Designing a minibinder against a NUDIX domain-containing protein

The target is a NUDIX domain-containing protein from Eilatimonas milleporae. Its site offers two strand edges for backbone pairing and a partly hydrophobic helix face, bordered by arginines.

Target sequence: MQTPGLPVSAKALIMTPRGRVLILRKTNGLFDLPGGKLEMGEGVFDALSREVDEETGLRVDMMALVAAGLKRRPGLGPRLVRVYAGRLTGQGDRMDPGQGVRDGGRSGPGAVPAAPRLSSEHDWGAFLTPAAALRLDLAPPYALALARVFRLRIPARARARVHPLL

Starting binder, 76 residues: GIVFKLPKGMTESEIIRLLIKLAKELKDEPDYDITVVTDEDLGQALDEDPEPGPIDKEKYKKIFKRVLKEVKEESQ

Backbone model:
């Protein structure tokens, strides 16, 4: 069965050994997970490993689908988003110590000595605790994936954006 | 956004087909993101939601049930 006319993205919820998660921010201010559009003929895990390396310089083991959904885009129609859990296994070809962003309230993850390399599509990235990540204005598939993986409740403010059915 | 809780045992292919059908059924509805989840614990974490705003839950439940049935039948 084809996926006619519906763009598909795969995203990685990357976990460090100490239980932090990588969150990016797009240049338009929206918070994001690493990943991108799938290319024809490409397996999802291969695509995610490639996109994560290109965007962050990190190496990951991809594991399982933890959430999926439709991200509605004004004027562009919906995009299918699939979120996979992954574990950080190493660094890519280069780390730039002192590059990247650690905001003042989130400077304490401690598990990663250098910030990830960022592509031109993102202007900020950090390894956050899952609780801190859930306080960000994440799209619902990302928030729900994070809450599932870490067995957390979504904060009341974020839950106001969600209508659970069935 | 809207969150649907999936029955256990759905394959990734079935989930993708479900979302494609939902996108078509819901194209004229407000621009809520849609998320589907299979984790029963996550569903319990959401049961205590404050009211996120008015939504006709019965309409969306009917749409979801019909679309889910179609996906399951196509997977046979």
């Amino acid at each position: 069965m084809q996926t006619p006319g519906l763009p598909v993205s795969a995203k990685a919820l990357i976990m460090t050994p100490r239980g932090r998660v990588l969150i990016l921010r797009k240049t338009n201010g929206l918070f994001d997970l690493p990943g991108g559009k799938l290319e024809m003929g490409e397996g999802v895990f291969d695509a995610l490993s490639r996109e994560v390396d290109e965007e962050t310089g990190l190496r990951v083991d991809m594991m399982a689908l933890v959430a999926a959904g439709l991200k509605r885009r004004p004027g562009l129609g919906p995009r299918l988003v699939r979120v996979y859990a992954g574990r950080l296994t190493g660094q890519g070809d280069r780390m730039d110590p002192g590059q990247g962003v650690r905001d003042g309230g989130r400077s304490g993850p401690g598990a990663v000595p250098a910030a990830p390399r960022l592509s031109s599509e993102h202007d900020w990235g950090a390894f956050l605790t899952p609780a801190a990540a859930l306080r960000l204005d994440l799209a619902p598939p990302y928030a729900l994936a994070l809450a599932r993986v870490f067995r957390l409740r979504i904060p009341a403010r974020a839950r106001a954006r969600v209508h659970p059915l069935l | 956004g809207i969150v649907f809780k999936l029955p256990k045992g759905m394959t990734e292919s079935e989930i993708i087909r479900l979302l494609i059908k939902l996108a078509k059924e819901l194209k004229d509805e407000p621009d809520y993101d849609i998320t589907v989840v299979t984790d029963e614990d996550l569903g319990q974490a959401l049961d205590e939601d404050p009211e996120p705003g008015p939504i006709d839950k019965e309409k969306y439940k009917k749409i979801f049930k019909r679309v889910l049935k179609e996906v399951k039948e196509e997977s046979q």

The binder's first strand pairs with target Arg161, His163 and Leu165, and its second with target Ala68 and Leu70, while three helices pack alongside. Every structure and binding outcome here comes from computation rather than measurement. Each variant is made from the current lead, initially the starting design, and compared with it.

1. Predicted engagement of the target by the E12R, I34V, P52R variant wanes. No reliable pose emerges, but reversing the charge of Glu12, in the binder's first helix, plausibly turns its salt bridge with target Arg82 into a repulsion. The other edits may contribute.

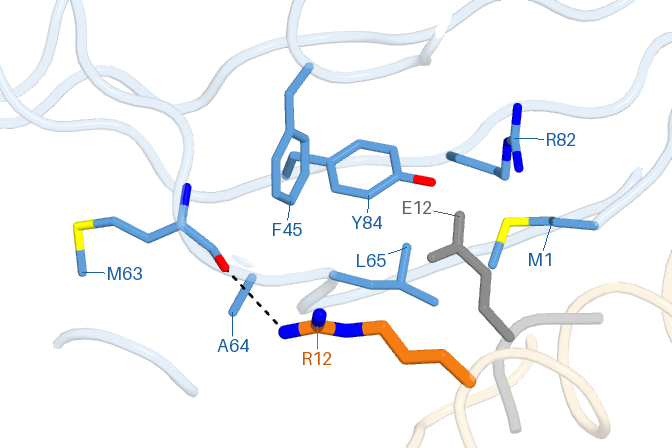
E12R near target Leu65, Arg82 and Tyr84, with the old side chain gray, the new one orange and target residues blue. Dashes in these pictures mark polar contacts in a single prediction; a bond that most other predictions lack is treated as absent in the text.

2. If I34T and D47F go ahead, the current lead is expected to remain the better binder. The variant cannot be placed with confidence. Binder Ile34, on the second strand, lies against target Leu70, which a smaller, polar threonine may cover poorly. Binder Asp47 only grazes target Arg159.

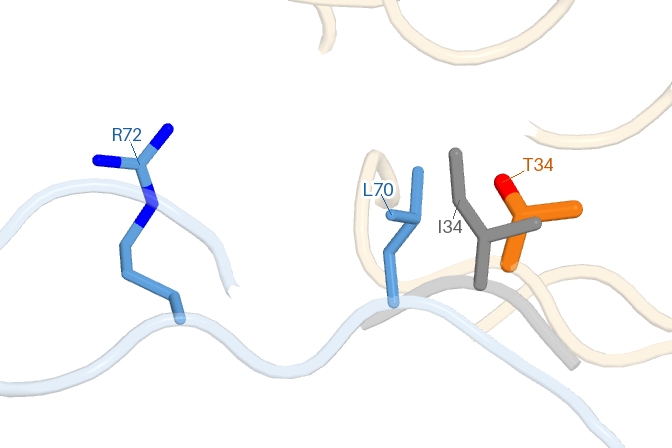
I34T beside target Leu70 and Arg72.

3. It would seem that E12S with I16R leaves predicted affinity lower. The pose is uncertain, but both original residues contact target Arg82. Removing the acid and adding a positive charge one helical turn away probably suits that arginine badly.

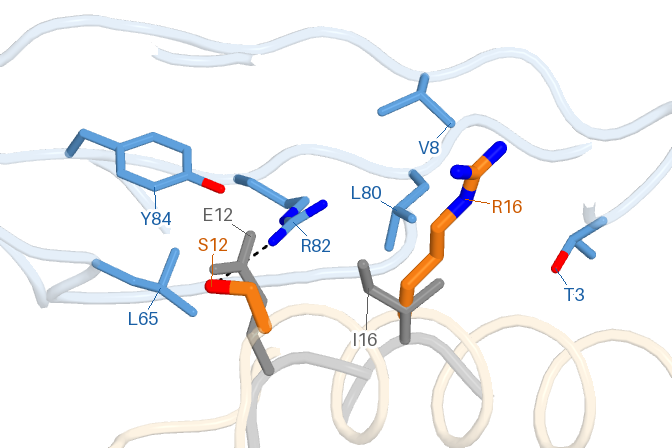
E12S and I16R near target Leu65, Leu80, Arg82 and Tyr84.

4. E12D, D33L and E48Q versus the current lead: weaker, by prediction. With no dependable pose, the cause is open. Binder Asp12 may be too short to reach target Arg82 and Tyr84, Leu33 has no side-chain hydrogen bond to offer the target Arg72 backbone, and Gln48 lacks the charge to pair with target Arg153.

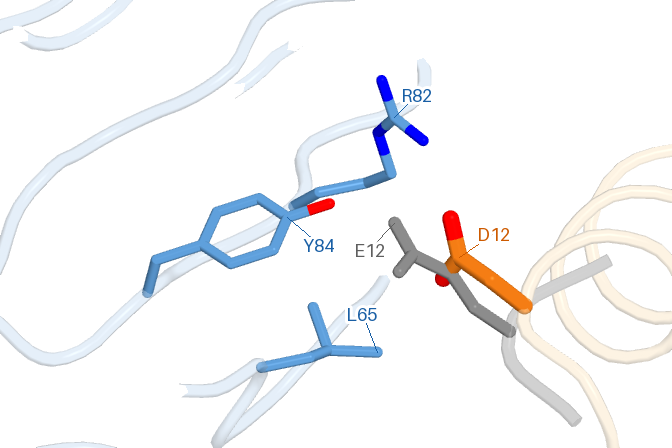
E12D laid onto the earlier design's pose, near target Leu65, Arg82 and Tyr84.

5. If you make V37I and T38S, computed binding goes up sharply. On the binder's second strand, Val37 meets only target Leu144, whereas the longer isoleucine also reaches Ala67 and Arg148. Binder Ser38 brushes that arginine, and Asp39 loses its salt bridge to it. Fuller packing is a likely explanation, though neither edit is isolated. Both are carried forward.

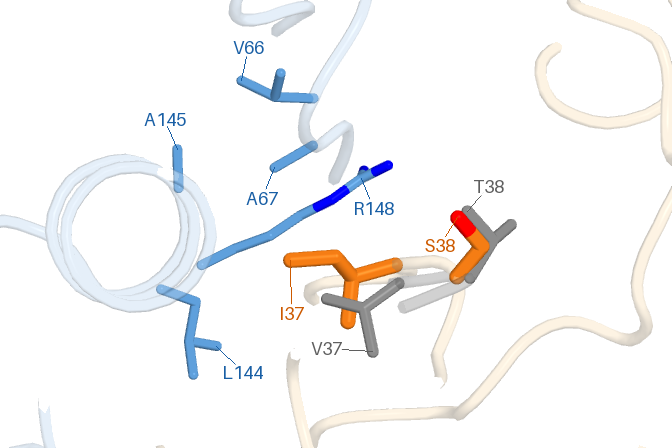
V37I and T38S beside target Ala67, Leu144 and Arg148.

6. Modeling suggests that, upon A23I and D47E, the binder loses much of its affinity. No convincing pose results. Binder Ala23, in the first helix, fits against target Leu70 and Pro78, where isoleucine may be too bulky. Lengthening binder Asp47 could also upset its salt bridge with target Arg153.

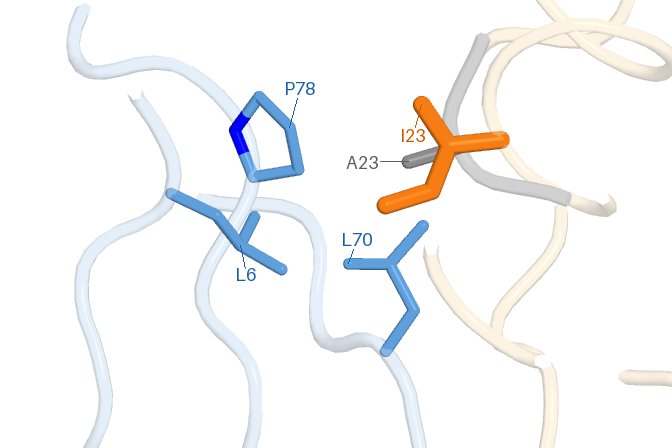
A23I among target Leu6, Leu70 and Pro78.

7. Predicted engagement by the I37V, S38E variant persists about unchanged. Binder Val37 gives up most of the packing on target Ala67 and Leu144, while Glu38 in the adjoining loop gains a salt bridge with target Arg148. The effects may cancel, and the current lead stays.

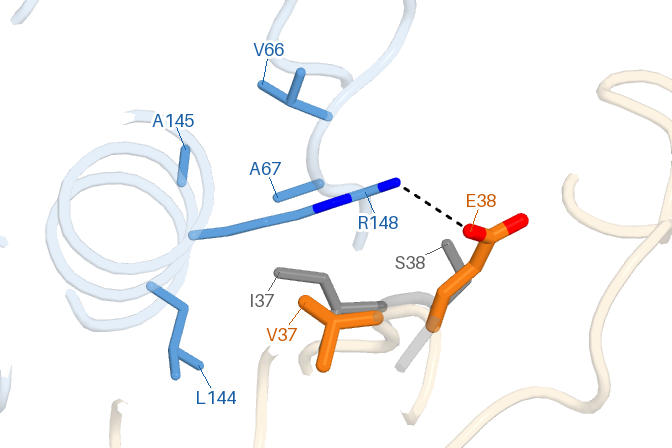
I37V and S38E beside target Ala67, Leu144 and Arg148.

8. If E12L and A45V go ahead, the current lead is predicted to bind far better than the variant. The pose is unresolved. Leucine cannot reproduce the polar bonds of binder Glu12, and a branched valine in the second helix might disturb the backbone hydrogen bond from binder Ala45 to target Ile154.

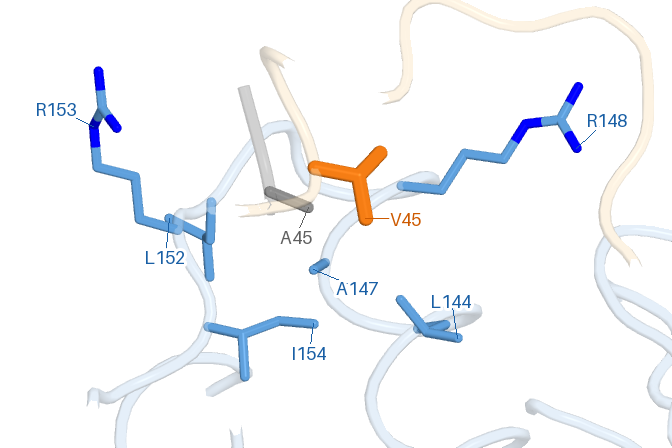
A45V near target Leu152, Arg153 and Ile154.

9. It would seem that F4P, I34R and V36T leave computed affinity much lower. No trustworthy pose is available, but all three alter the binder's pairing strands. Proline may distort the first, while arginine and threonine put polar groups where the second rests on target Leu70 and Ala68.

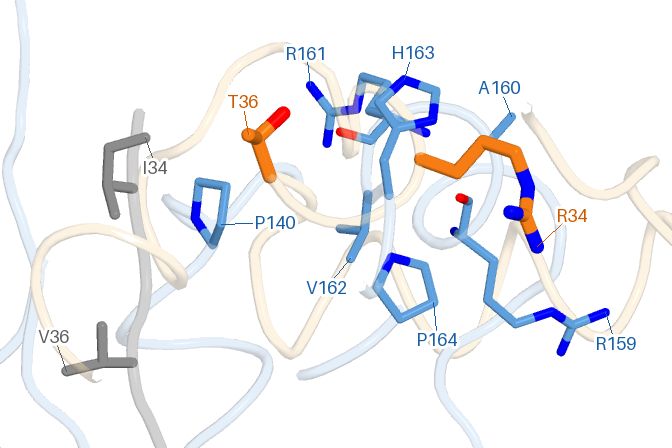
I34R and V36T laid onto the earlier design's pose, with target Pro140 and Arg159 through Pro164.

10. A45Q and E51L versus the current lead: stronger, by prediction. Binder Gln45 reaches from the second helix to hydrogen-bond with the backbone of target Leu152 and Ile154, and lies against Arg153 and Ile154. An amide suits such exposed loop backbone because it both donates and accepts hydrogen bonds. Binder loop position 51 trades target Pro164 for Ala160. Either edit could be responsible, and both are kept.

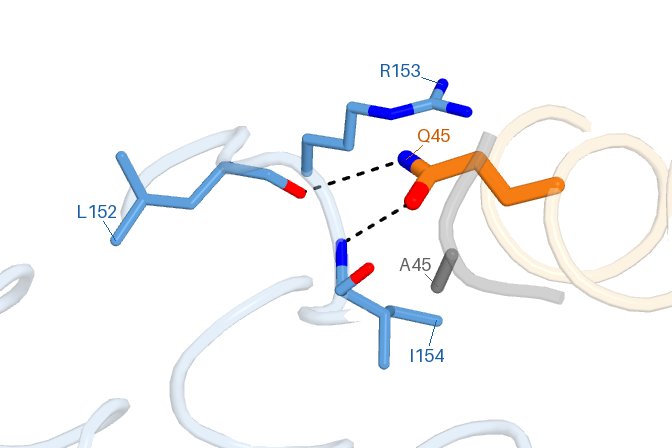
A45Q beside target Leu152, Arg153 and Ile154, with the earlier binder laid onto the variant's pose.

11. If you make G1A and I20A, modeled binding goes down. Binder Ala1 keeps its strand pairing and adds contact with target Pro140, while position 20 still only skims target Leu6. These local contacts do not explain the decline, although binder Lys5, Ala23 and Gln45 lose contacts elsewhere.

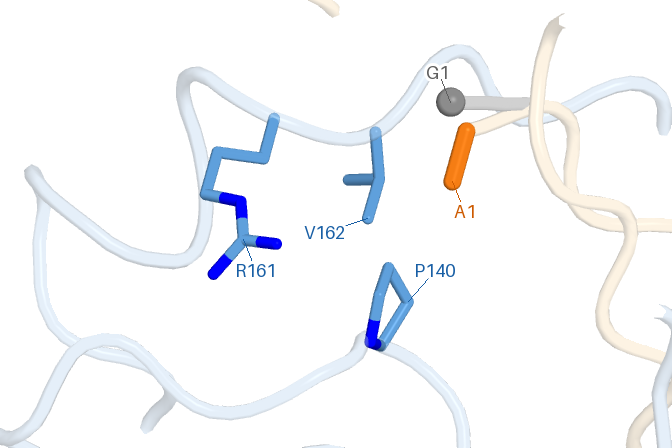
G1A near target Pro140, Arg161 and Val162.

12. Modeling suggests that, upon I2L and F4L, the binder roughly retains its affinity. Both first-strand leucines rest on target Leu165, which binder Phe4 only grazed, while binder Lys5 loses its hydrogen bonds. These positions seem to tolerate hydrophobic exchanges, but neither edit is adopted.

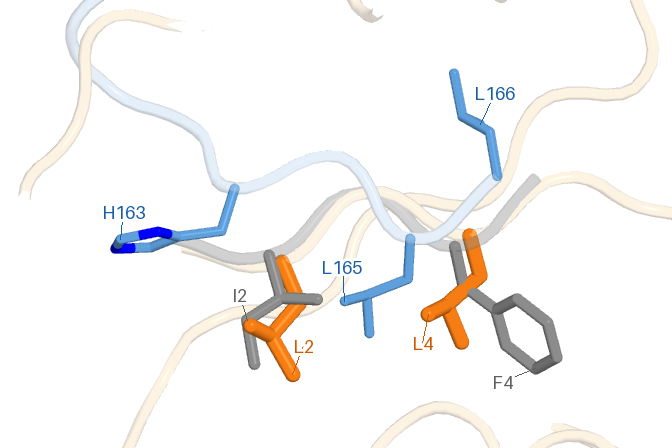
I2L and F4L beside target His163, Leu165 and Leu166.

13. Predicted engagement by the K5L, I20V variant holds about steady. Binder Leu5 still touches target Leu166 but loses the hydrogen bonds to it and Leu165. Binder Val20 settles against target Pro4 and Leu6, perhaps in compensation. The current lead stays.

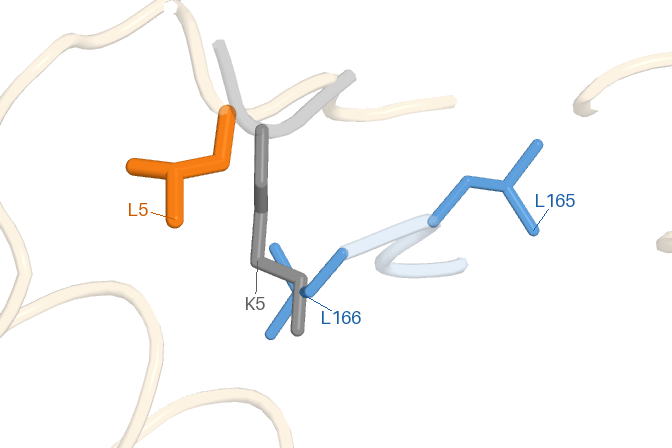
K5L beside target Leu165 and Leu166.

14. If V3I and E12Q go ahead, the current lead is expected to be much the better binder. Binder Ile3 keeps its strand pairing and adds contact with target Leu144. Binder Gln12 still meets target Leu65 and Tyr84 but forfeits the salt bridge to Arg82. The missing charge is a likely cause, although crowding by isoleucine cannot be excluded.

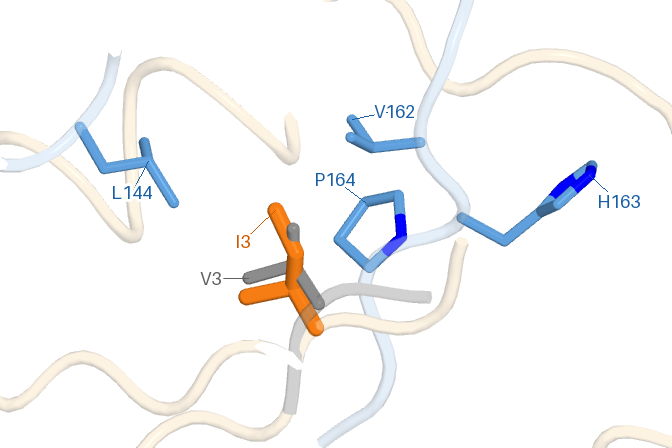
V3I near target Leu144, Val162, His163 and Pro164.

15. It would seem that I37A with K65E leaves predicted affinity far lower. The variant has no reliable pose. Alanine at binder position 37 is probably too short to cover target Leu144, and replacing Lys65 in the binder's third helix may disturb its contact with target Leu166.

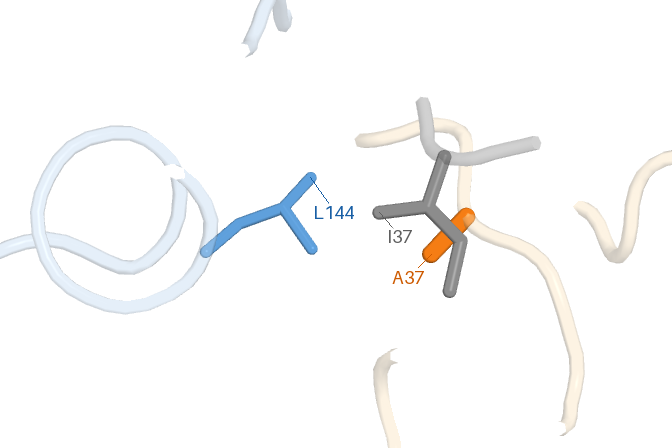
I37A opposite target Leu144.

16. L42F and E48D versus the current lead: much weaker, as computed. In the binder's second helix, Phe42 meets target Leu144, Ala147, Arg148 and Ile154 just as leucine does, but its ring may fit less easily. The shorter binder Asp48 loses the salt bridge with target Arg153.

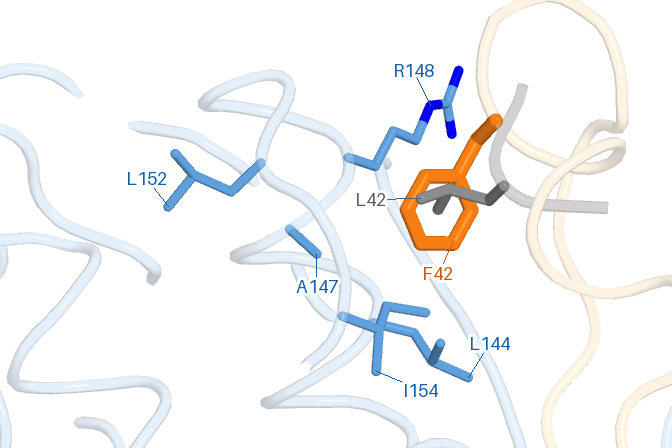
L42F among target Leu144, Ala147, Arg148 and Ile154.

17. If you make Y32S and L42F, predicted binding drops steeply. Binder loop position 32 loses its backbone hydrogen bond to target Arg72, and Phe42 again keeps leucine's neighbors. Both variants carrying this ring also shed distant contacts, hinting that it shifts the binder, though it is never tested alone.

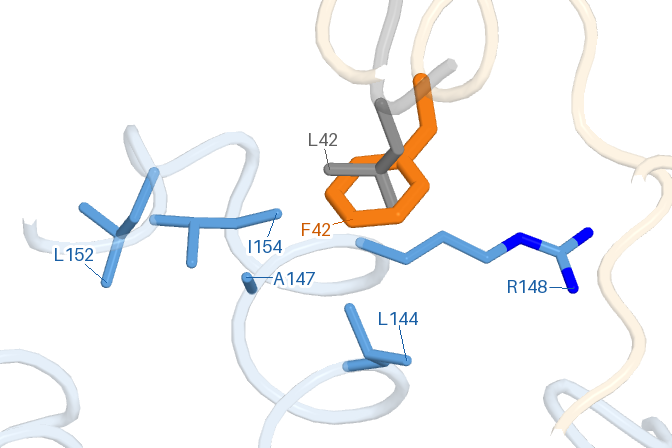
L42F with target Leu144, Ala147, Arg148, Leu152 and Ile154.

18. Modeling suggests that, upon K5L, D31S and L42I, the binder gains affinity. Its Leu5 again gives up hydrogen bonds, and its loop residue Ser31 loses the salt bridge with target Arg72 but adds contact with Pro74. Binder Ile42 releases target Leu144, while binder Ile37 and Asp39 regain target Arg148. Better seating around that arginine may explain the gain, and all three edits are kept.

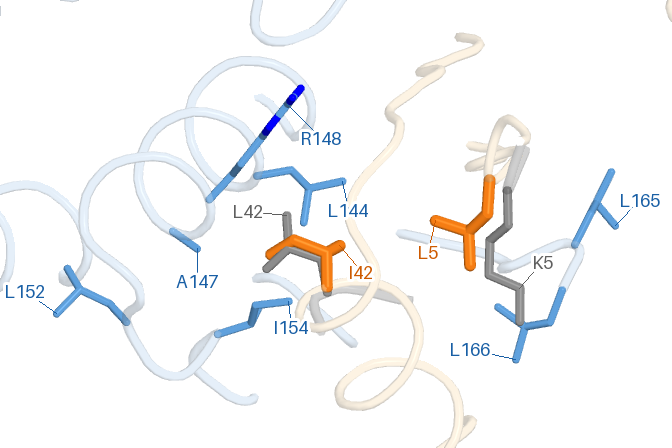
L42I and K5L with target Leu144, Ala147, Arg148, Ile154, Leu165 and Leu166.

The best design overall is variant 18, which carries K5L, D31S, V37I, T38S, L42I, A45Q and E51L. Its interface is modeled with confidence, and it is predicted to bind far better than the start.

Final sequence: GIVFLLPKGMTESEIIRLLIKLAKELKDEPSYDITVISDEDIGQQLDEDPLPGPIDKEKYKKIFKRVLKEVKEESQ

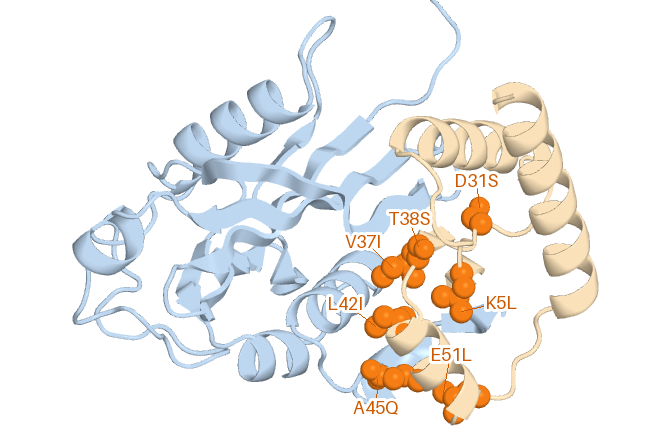
The final complex, with the target pale blue, the binder pale orange and side chains that differ from the start as orange spheres.

The predictions favor a binder that pairs with both target strand edges, through positions 1 and 3 and positions 34 and 36, with nonpolar side chains covering target Val162, Leu165, Leu70 and Ala68. Against the target helix they favor isoleucine at binder position 37, or valine accompanied by Glu38, and an aliphatic residue at 42. Among the binder's polar residues, they favor Glu12 facing target Arg82 and Tyr84, Glu48 facing target Arg153, and Gln45 facing the backbone of target Leu152 and Ile154.

Because the edits come in groups, the cautions are inferences. In the binder, avoid replacing Glu12 or Glu48, even conservatively, shrinking position 37 to alanine, adding bulk at 23, placing a ring at 42, or swapping hydrophobic strand residues for proline or polar side chains.